User: The target is a CASTOR ACT domain-containing protein.

Target sequence: MTLELLQPELSVCKVSDTAGIDLTQDLYFIGKTDEELSLVCRTEYVPPVTEAREDGWRAFRIAGTLDFSLVGVLAPLAGLLAERRISIFAVSTYNTDYILVRSAEVETAVAALGEGGYEVVRDG

Starting nanobody, numbered sequentially along the chain: QLQLVESGGGLVQAGGSLRLSCTASGSSTAMGWFRQGPGKEREFVAVISTSGGDTYYVDSVKGRFTISRDNAKNTLYLQMNSLKSEDTAVYYCAAFKFGMPIELYWGKGTRVTVSS

Computed backbone of the complex, before any changes:
Amino acid sequence: MTLELLQPELSVCKVSDTAGIDLTQDLYFIGKTDEELSLVCRTEYVPPVTEAREDGWRAFRIAGTLDFSLVGVLAPLAGLLAERRISIFAVSTYNTDYILVRSAEVETAVAALGEGGYEVVRDG
Amino acid sequence: QLQLVESGGGLVQAGGSLRLSCTASGSSTAMGWFRQGPGKEREFVAVISTSGGDTYYVDSVKGRFTISRDNAKNTLYLQMNSLKSEDTAVYYCAAFKFGMPIELYWGKGTRVTVSS
Repeated sequence: MTLELLQPELSVCKVSDTAGIDLTQDLYFIGKTDEELSLVCRTEYVPPVTEAREDGWRAFRIAGTLDFSLVGVLAPLAGLLAERRISIFAVSTYNTDYILVRSAEVETAVAALGEGGYEVVRDG
Repeated sequence: QLQLVESGGGLVQAGGSLRLSCTASGSSTAMGWFRQGPGKEREFVAVISTSGGDTYYVDSVKGRFTISRDNAKNTLYLQMNSLKSEDTAVYYCAAFKFGMPIELYWGKGTRVTVSS
């Protein structure tokens, strides 16, 4: 399985509305529930006003289109990275999953993934 | 804090069978089995969804191992048939709470030894 390490640094935010979100950007995730409006985007595009924000995330994207179950993809990755004490979270799209790690842990994560038999591509 | 307790490990001859159990102290989550053989890193074995409807196995155990769960008892099972010496390992129960971040909980492990 091949993962692509995406170049941009990302932020995870809680926002009150969508008015400050630039929807023309090429990479973002918006999650709206009855309890929150969440935004993941490039740090440089974070709206000027947020209710909360956490900078310092990088994303791996799983290459291609996934046909197998979410638990079959995420559990092996989570277990592999947990041995190195790396927390992850995932954002699933129609085609694939994005695996987010803290920027400071990226190099350790790449090494662990390689030892676990994953190929990591760094397209800058 | 979610606690996981494995049982059912032991000594078995090659070709034999064992059934591992893992009892969880908390809410139902996706659960799985990992193992760590002598001198090896911990490796993924199998995972089952919260409902039990989806399973996934590492290729080396497909057709020999079956993961299952009883949500009424908060218990995870691994039926291991046609055991081989390379299956010798400490087997760890794992629970996954998917979220931001994914939370991962481990048991203390149960030893399985497959003799030739």

Reply: All structures and binding outcomes here are computed predictions, untested by experiment.

User: The binder's Phe98 lies against target Val71 and Leu74. What does Phe98→Tyr do?

Reply: Predicted affinity is far lower, so the starting design remains the incumbent. The mutant has no reliable bound structure. Tyrosine adds only a hydroxyl, which may be hard to accommodate beside these nonpolar side chains.

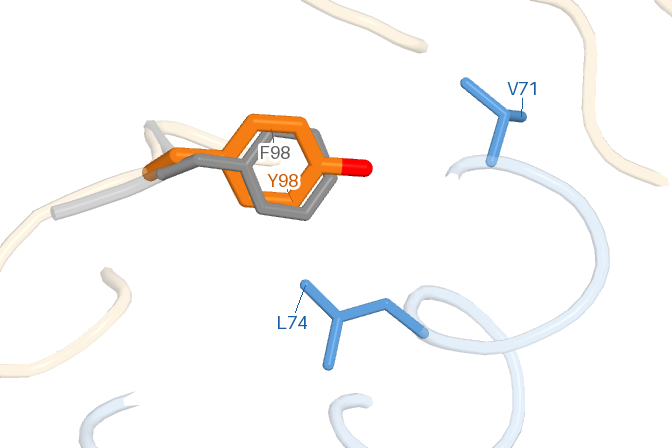
Phe98→Tyr near target Val71 and Leu74, with the old side chain gray, the new one orange and target residues blue. Here and below, any dashes link polar atoms that lie close in one sampled model; the text counts only contacts that most of the models share.

User: What about Val47→Leu, where the valine touches target Val71 and Ala75?

Reply: This mutant is predicted to bind much more weakly and is dropped. Its placement on the target is uncertain, but the longer leucine may not fit so close to the target helix.

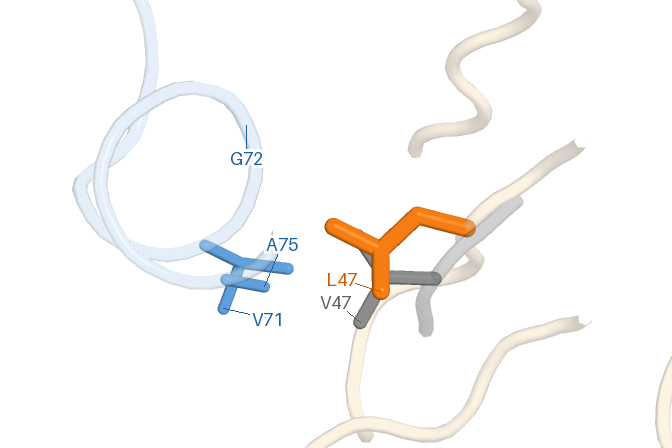
Val47→Leu beside target Val71, Gly72 and Ala75.

User: Binder Leu104 just grazes target Ala78, Gly79 and Ala82. How does Leu104→Val fare?

Reply: It is expected to enhance affinity, and the mutant becomes the incumbent. Valine settles against those same residues, and binder Ile102 gains contact with target Ala78. A compact side chain probably lets the binder sit closer to this flat stretch of helix.

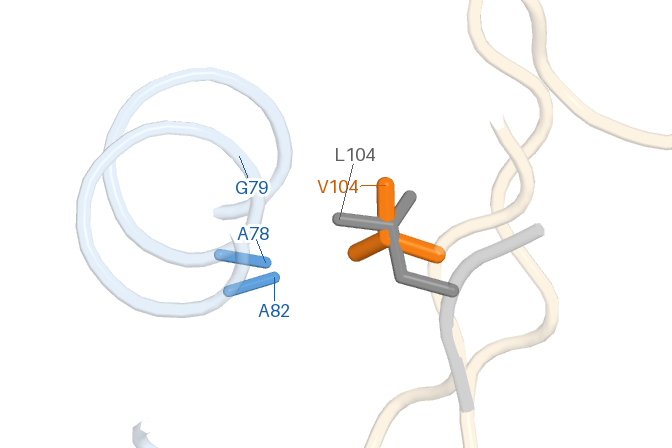
Leu104→Val with target Ala78, Gly79 and Ala82.

User: And Phe96→Asn? The ring rests on target Ala75 and Ala78.

Reply: The edit is predicted to diminish binding sharply, so phenylalanine stays. No dependable complex emerges. A small polar amide is probably a poor substitute for a broad ring covering the alanines' methyl groups.

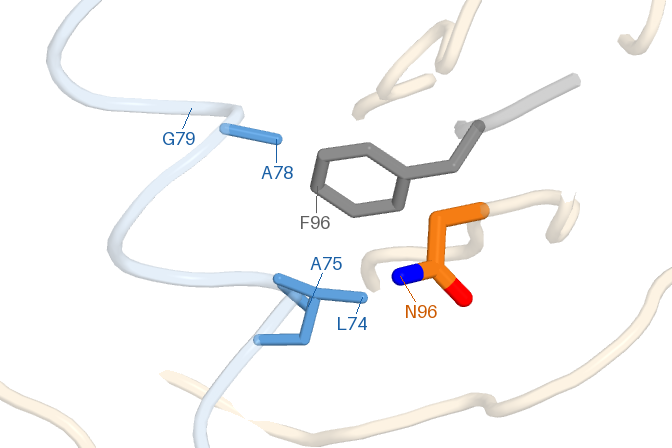
Phe96→Asn among target Leu74, Ala75, Ala78 and Gly79.

User: Binder Ser49 has only marginal contact with target Val71. What happens with Ser49→Asp?

Reply: Predicted affinity is higher, and Asp49 joins Val104 in the incumbent. Aspartate makes fuller contact with target Val71, while binder Ile102 now reaches target Leu74. A carboxylate is no natural partner for valine, so the benefit may come from a small shift in how the binder sits.

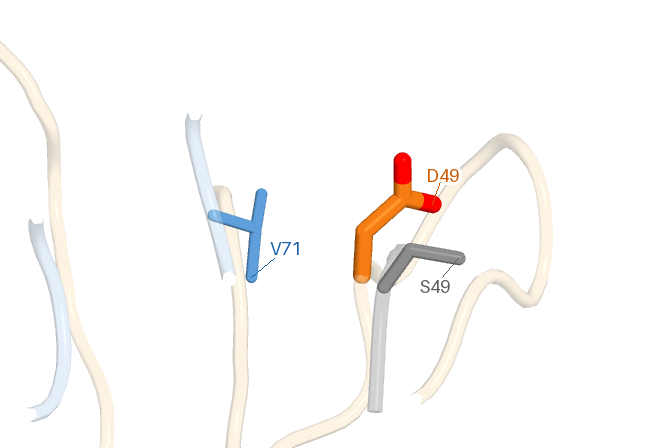
Ser49→Asp next to target Val71.

User: What does Pro101→Tyr do, given that the proline touches target Ser87?

Reply: It is expected to reduce affinity and is not kept. Tyrosine hydrogen-bonds to target Glu54 and meets target Trp57 and Phe89, while binder Ile102 picks up target Ala90. These gains do not explain the loss; perhaps proline's rigidity holds the loop in a useful shape.

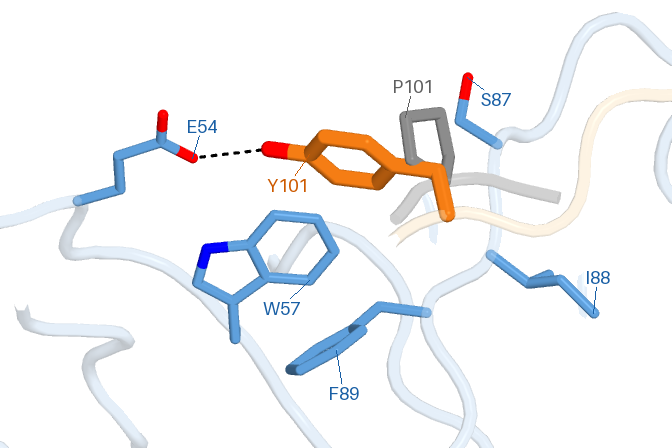
Pro101→Tyr with target Glu54, Trp57, Ser87, Ile88 and Phe89.

User: Suppose Asp49→Phe and Tyr56→Val come together. The aspartate contacts target Val71, and the tyrosine contacts target Gly72 and Pro76.

Reply: Predicted affinity is much lower, and neither edit is retained. Phe49 still meets target Val71, but Val56 keeps only target Gly72, and binder Ile102 loses target Leu74. Reduced coverage of the helix may be responsible, though the effects of the two edits cannot be separated.

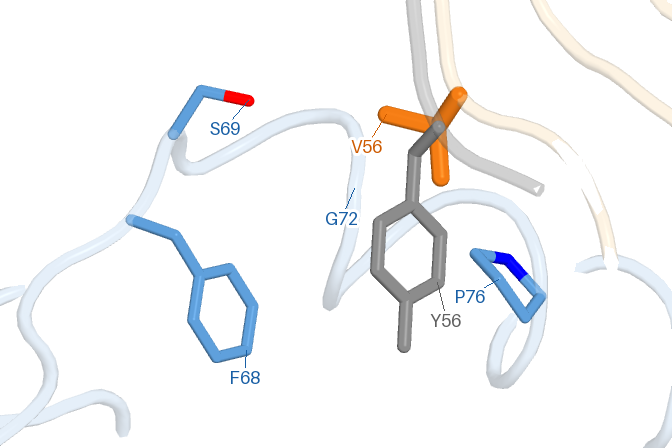
Tyr56→Val near target Phe68, Ser69, Gly72 and Pro76.

User: Binder Gly99 brushes target Phe89. What about Gly99→Thr?

Reply: Predicted affinity is about the same, so the incumbent stands. Threonine makes no lasting contact with the target, which suggests that its added side chain has little to engage.

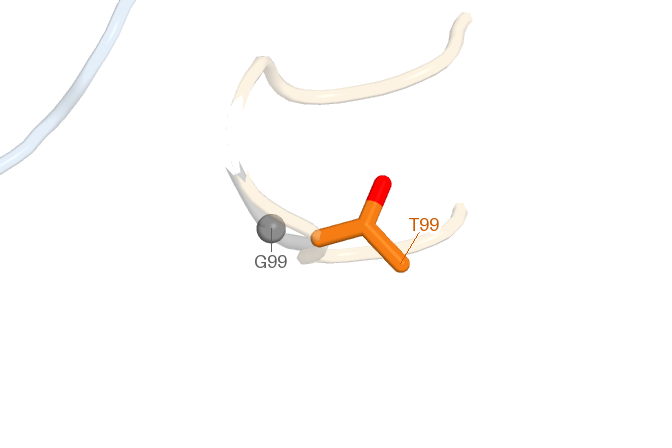
Gly99→Thr, with no target residue close enough to show.

User: Back at binder Phe98, which touches target Val71 and Leu74, how does Phe98→Asn do?

Reply: The mutant is predicted to bind more weakly and is set aside. Asparagine finds no stable partner on the target, and binder Ile102 loses target Leu74. It is probably too short and polar to cover this hydrophobic patch.

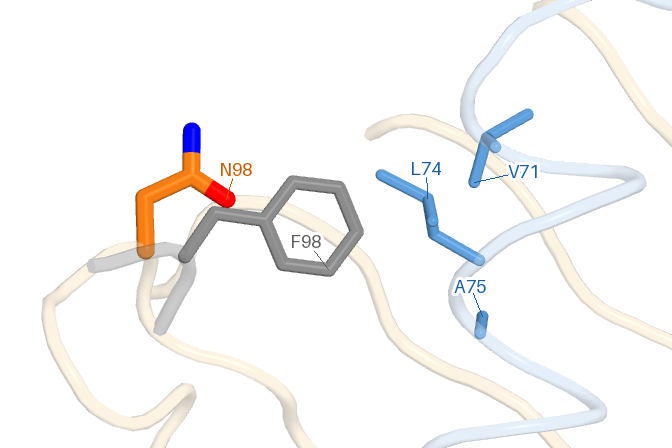
Phe98→Asn with target Val71, Leu74 and Ala75.

User: Binder Thr29 has no consistent contact with the target. What does Thr29→Asp do?

Reply: Expected affinity is essentially unchanged, and the incumbent keeps threonine. Aspartate also stays clear of the target, so its charge probably has little to act on.

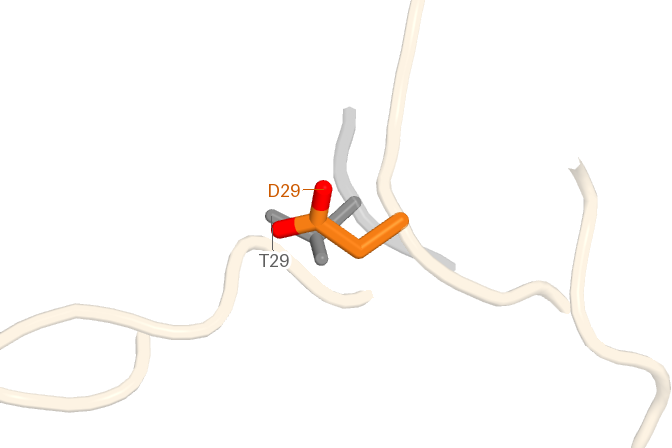
Thr29→Asp, with no target residue near enough to draw.

User: And Ile48→Pro, where the isoleucine only skims target Val71?

Reply: It is expected to reduce affinity greatly and is discarded. Proline has the same faint contact, but neighboring binder Val47 loses target Ala75. Proline lacks a backbone NH and restricts backbone angles, so it may distort the strand that positions Val47.

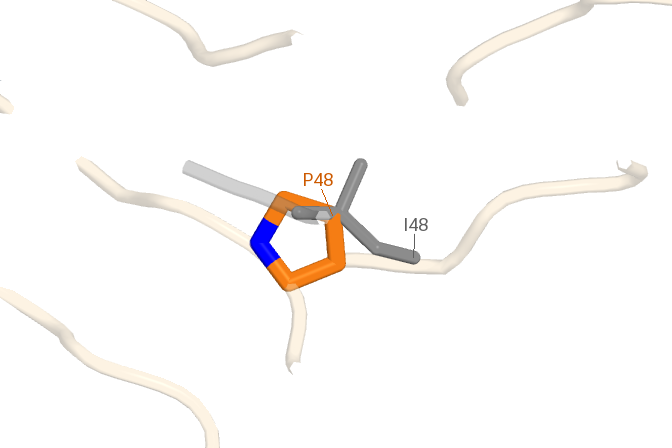
Ile48→Pro, shown without any target residue in range.

User: What if Phe98→Leu replaces the ring that lies against target Val71 and Leu74?

Reply: Predicted affinity is lower, so Phe98 remains. Leucine touches target Leu70 in place of those partners. Taken with the tyrosine and asparagine mutants, this suggests that the site favors a ring that is both flat and wholly nonpolar.

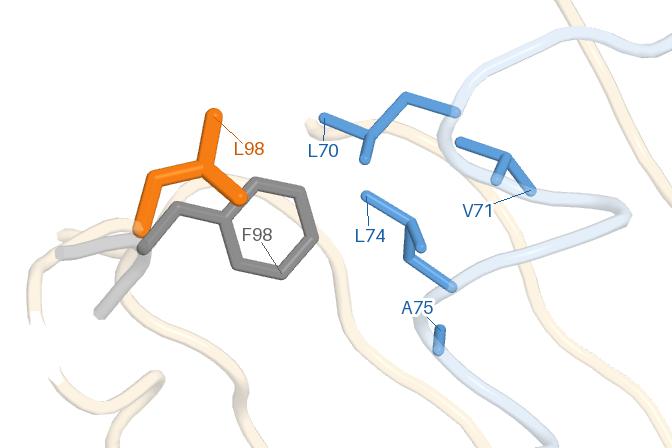
Phe98→Leu among target Leu70, Val71, Leu74 and Ala75.

User: How about Thr29→Asp together with Met100→Arg? The threonine has no regular target partner, while the methionine lies against target Val12 and Phe89.

Reply: The pair is predicted to boost binding, and both edits enter the incumbent. Asp29 stays out of contact, while Arg100 keeps methionine's partners and adds a salt bridge to target Glu54. Since Thr29→Asp alone makes little difference, arginine probably supplies the gain, combining a long hydrocarbon stem with a charged tip.

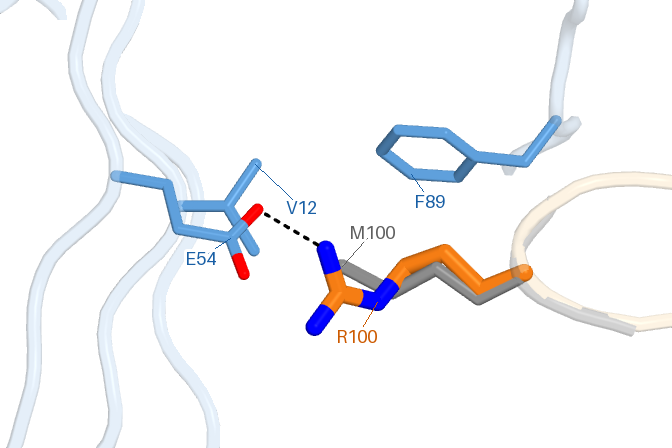
Met100→Arg with target Val12, Glu54 and Phe89.

User: That arginine now touches target Val12 and Phe89 and pairs with target Glu54. What does Arg100→Lys do?

Reply: The mutant is predicted to bind more weakly, so arginine stays. Lysine retains target Phe89 but loses both Val12 and the salt bridge. Positive charge alone seems insufficient; arginine's greater reach and flat guanidinium group may be what span this site.

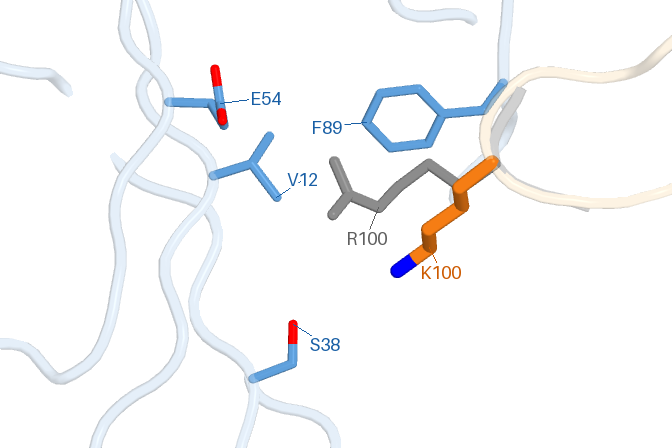
Arg100→Lys near target Val12, Ser38, Glu54 and Phe89.

User: Binder Val47 sits against target Val71 and Ala75. How does Val47→Ile compare?

Reply: It is predicted to diminish binding and is not adopted. Isoleucine keeps both partners, and binder Phe96 gains target Gly79, so the contacts offer no clear explanation. Together with the leucine mutant, it suggests little room for anything larger than valine.

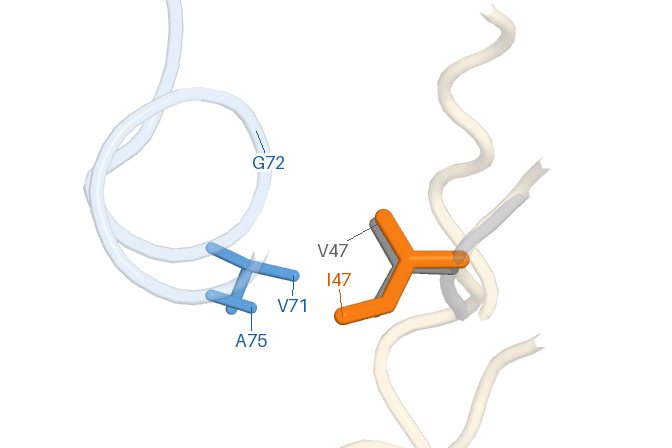
Val47→Ile beside target Val71, Gly72 and Ala75.

User: What about Ala30→Met, where the alanine lightly touches target Val71?

Reply: Predicted affinity holds roughly level, leaving the incumbent in place. Methionine reaches target Val71, Leu74 and Ala75, but binder Phe98 loses its contact with Val71. The two side chains may be competing for the same patch.

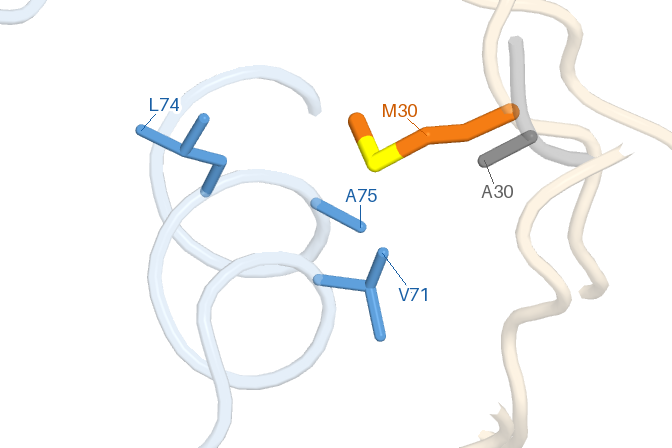
Ala30→Met with target Val71, Leu74 and Ala75.

User: Binder Phe96 covers target Ala75 and Ala78. What happens with Phe96→Tyr?

Reply: The mutant is predicted to bind about as tightly, and the incumbent is unchanged. Tyrosine keeps both contacts and hydrogen-bonds to the backbone of target Ala75, while binder Phe98 loses target Val71. Given the asparagine result, the ring seems to matter most, with no net benefit from the hydroxyl.

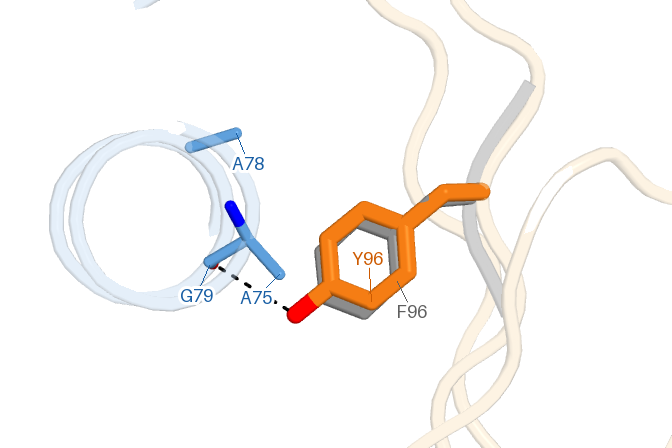
Phe96→Tyr against target Ala75, Ala78 and Gly79.

User: Which design comes out best overall?

Reply: It is the incumbent carrying Thr29→Asp, Ser49→Asp, Met100→Arg and Leu104→Val. Its predicted affinity is far higher than that of the starting nanobody, and its interface is modelled with confidence.

Final sequence: QLQLVESGGGLVQAGGSLRLSCTASGSSDAMGWFRQGPGKEREFVAVIDTSGGDTYYVDSVKGRFTISRDNAKNTLYLQMNSLKSEDTAVYYCAAFKFGRPIEVYWGKGTRVTVSS

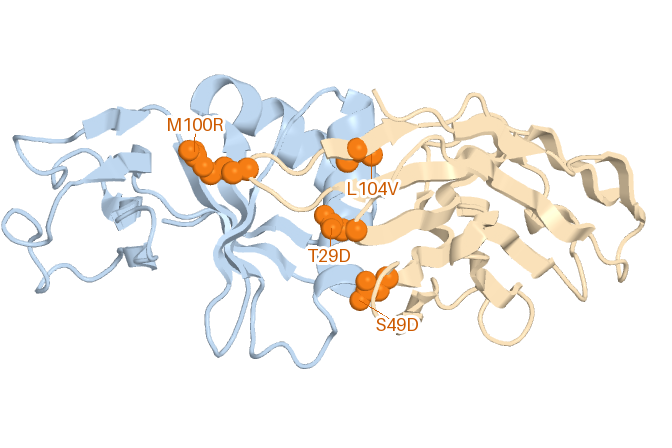
The whole final complex, with the target pale blue, the binder pale orange and side chains that differ from the start as orange spheres.

User: What does this target want from a binder?

Reply: The predictions favor close, mostly nonpolar coverage of the target helix from Val71 to Ala82. On the binder, that means phenylalanine at 98, an aromatic ring at 96 and compact valines at 47 and 104. Aspartate is preferred to serine at 49, for less obvious reasons. Binder Phe34, Phe44, Tyr56 and Trp106 also line this helix, and binder Ile102 both touches it and forms a backbone hydrogen bond with target Ile88, though none of these is edited alone.

Around that core, the predictions favor arginine at binder position 100, lying across target Val12 and Phe89 and pairing with Glu54, followed by proline at 101. Binder Arg42 forms another modelled salt bridge, with target Glu83.

They disfavor larger side chains at binder position 47, proline at 48, asparagine at 96, tyrosine, asparagine or leucine at 98, lysine at 100, tyrosine at 101, and Phe49 combined with Val56. Extra contacts alone do not ensure higher predicted affinity, especially when they displace existing ones.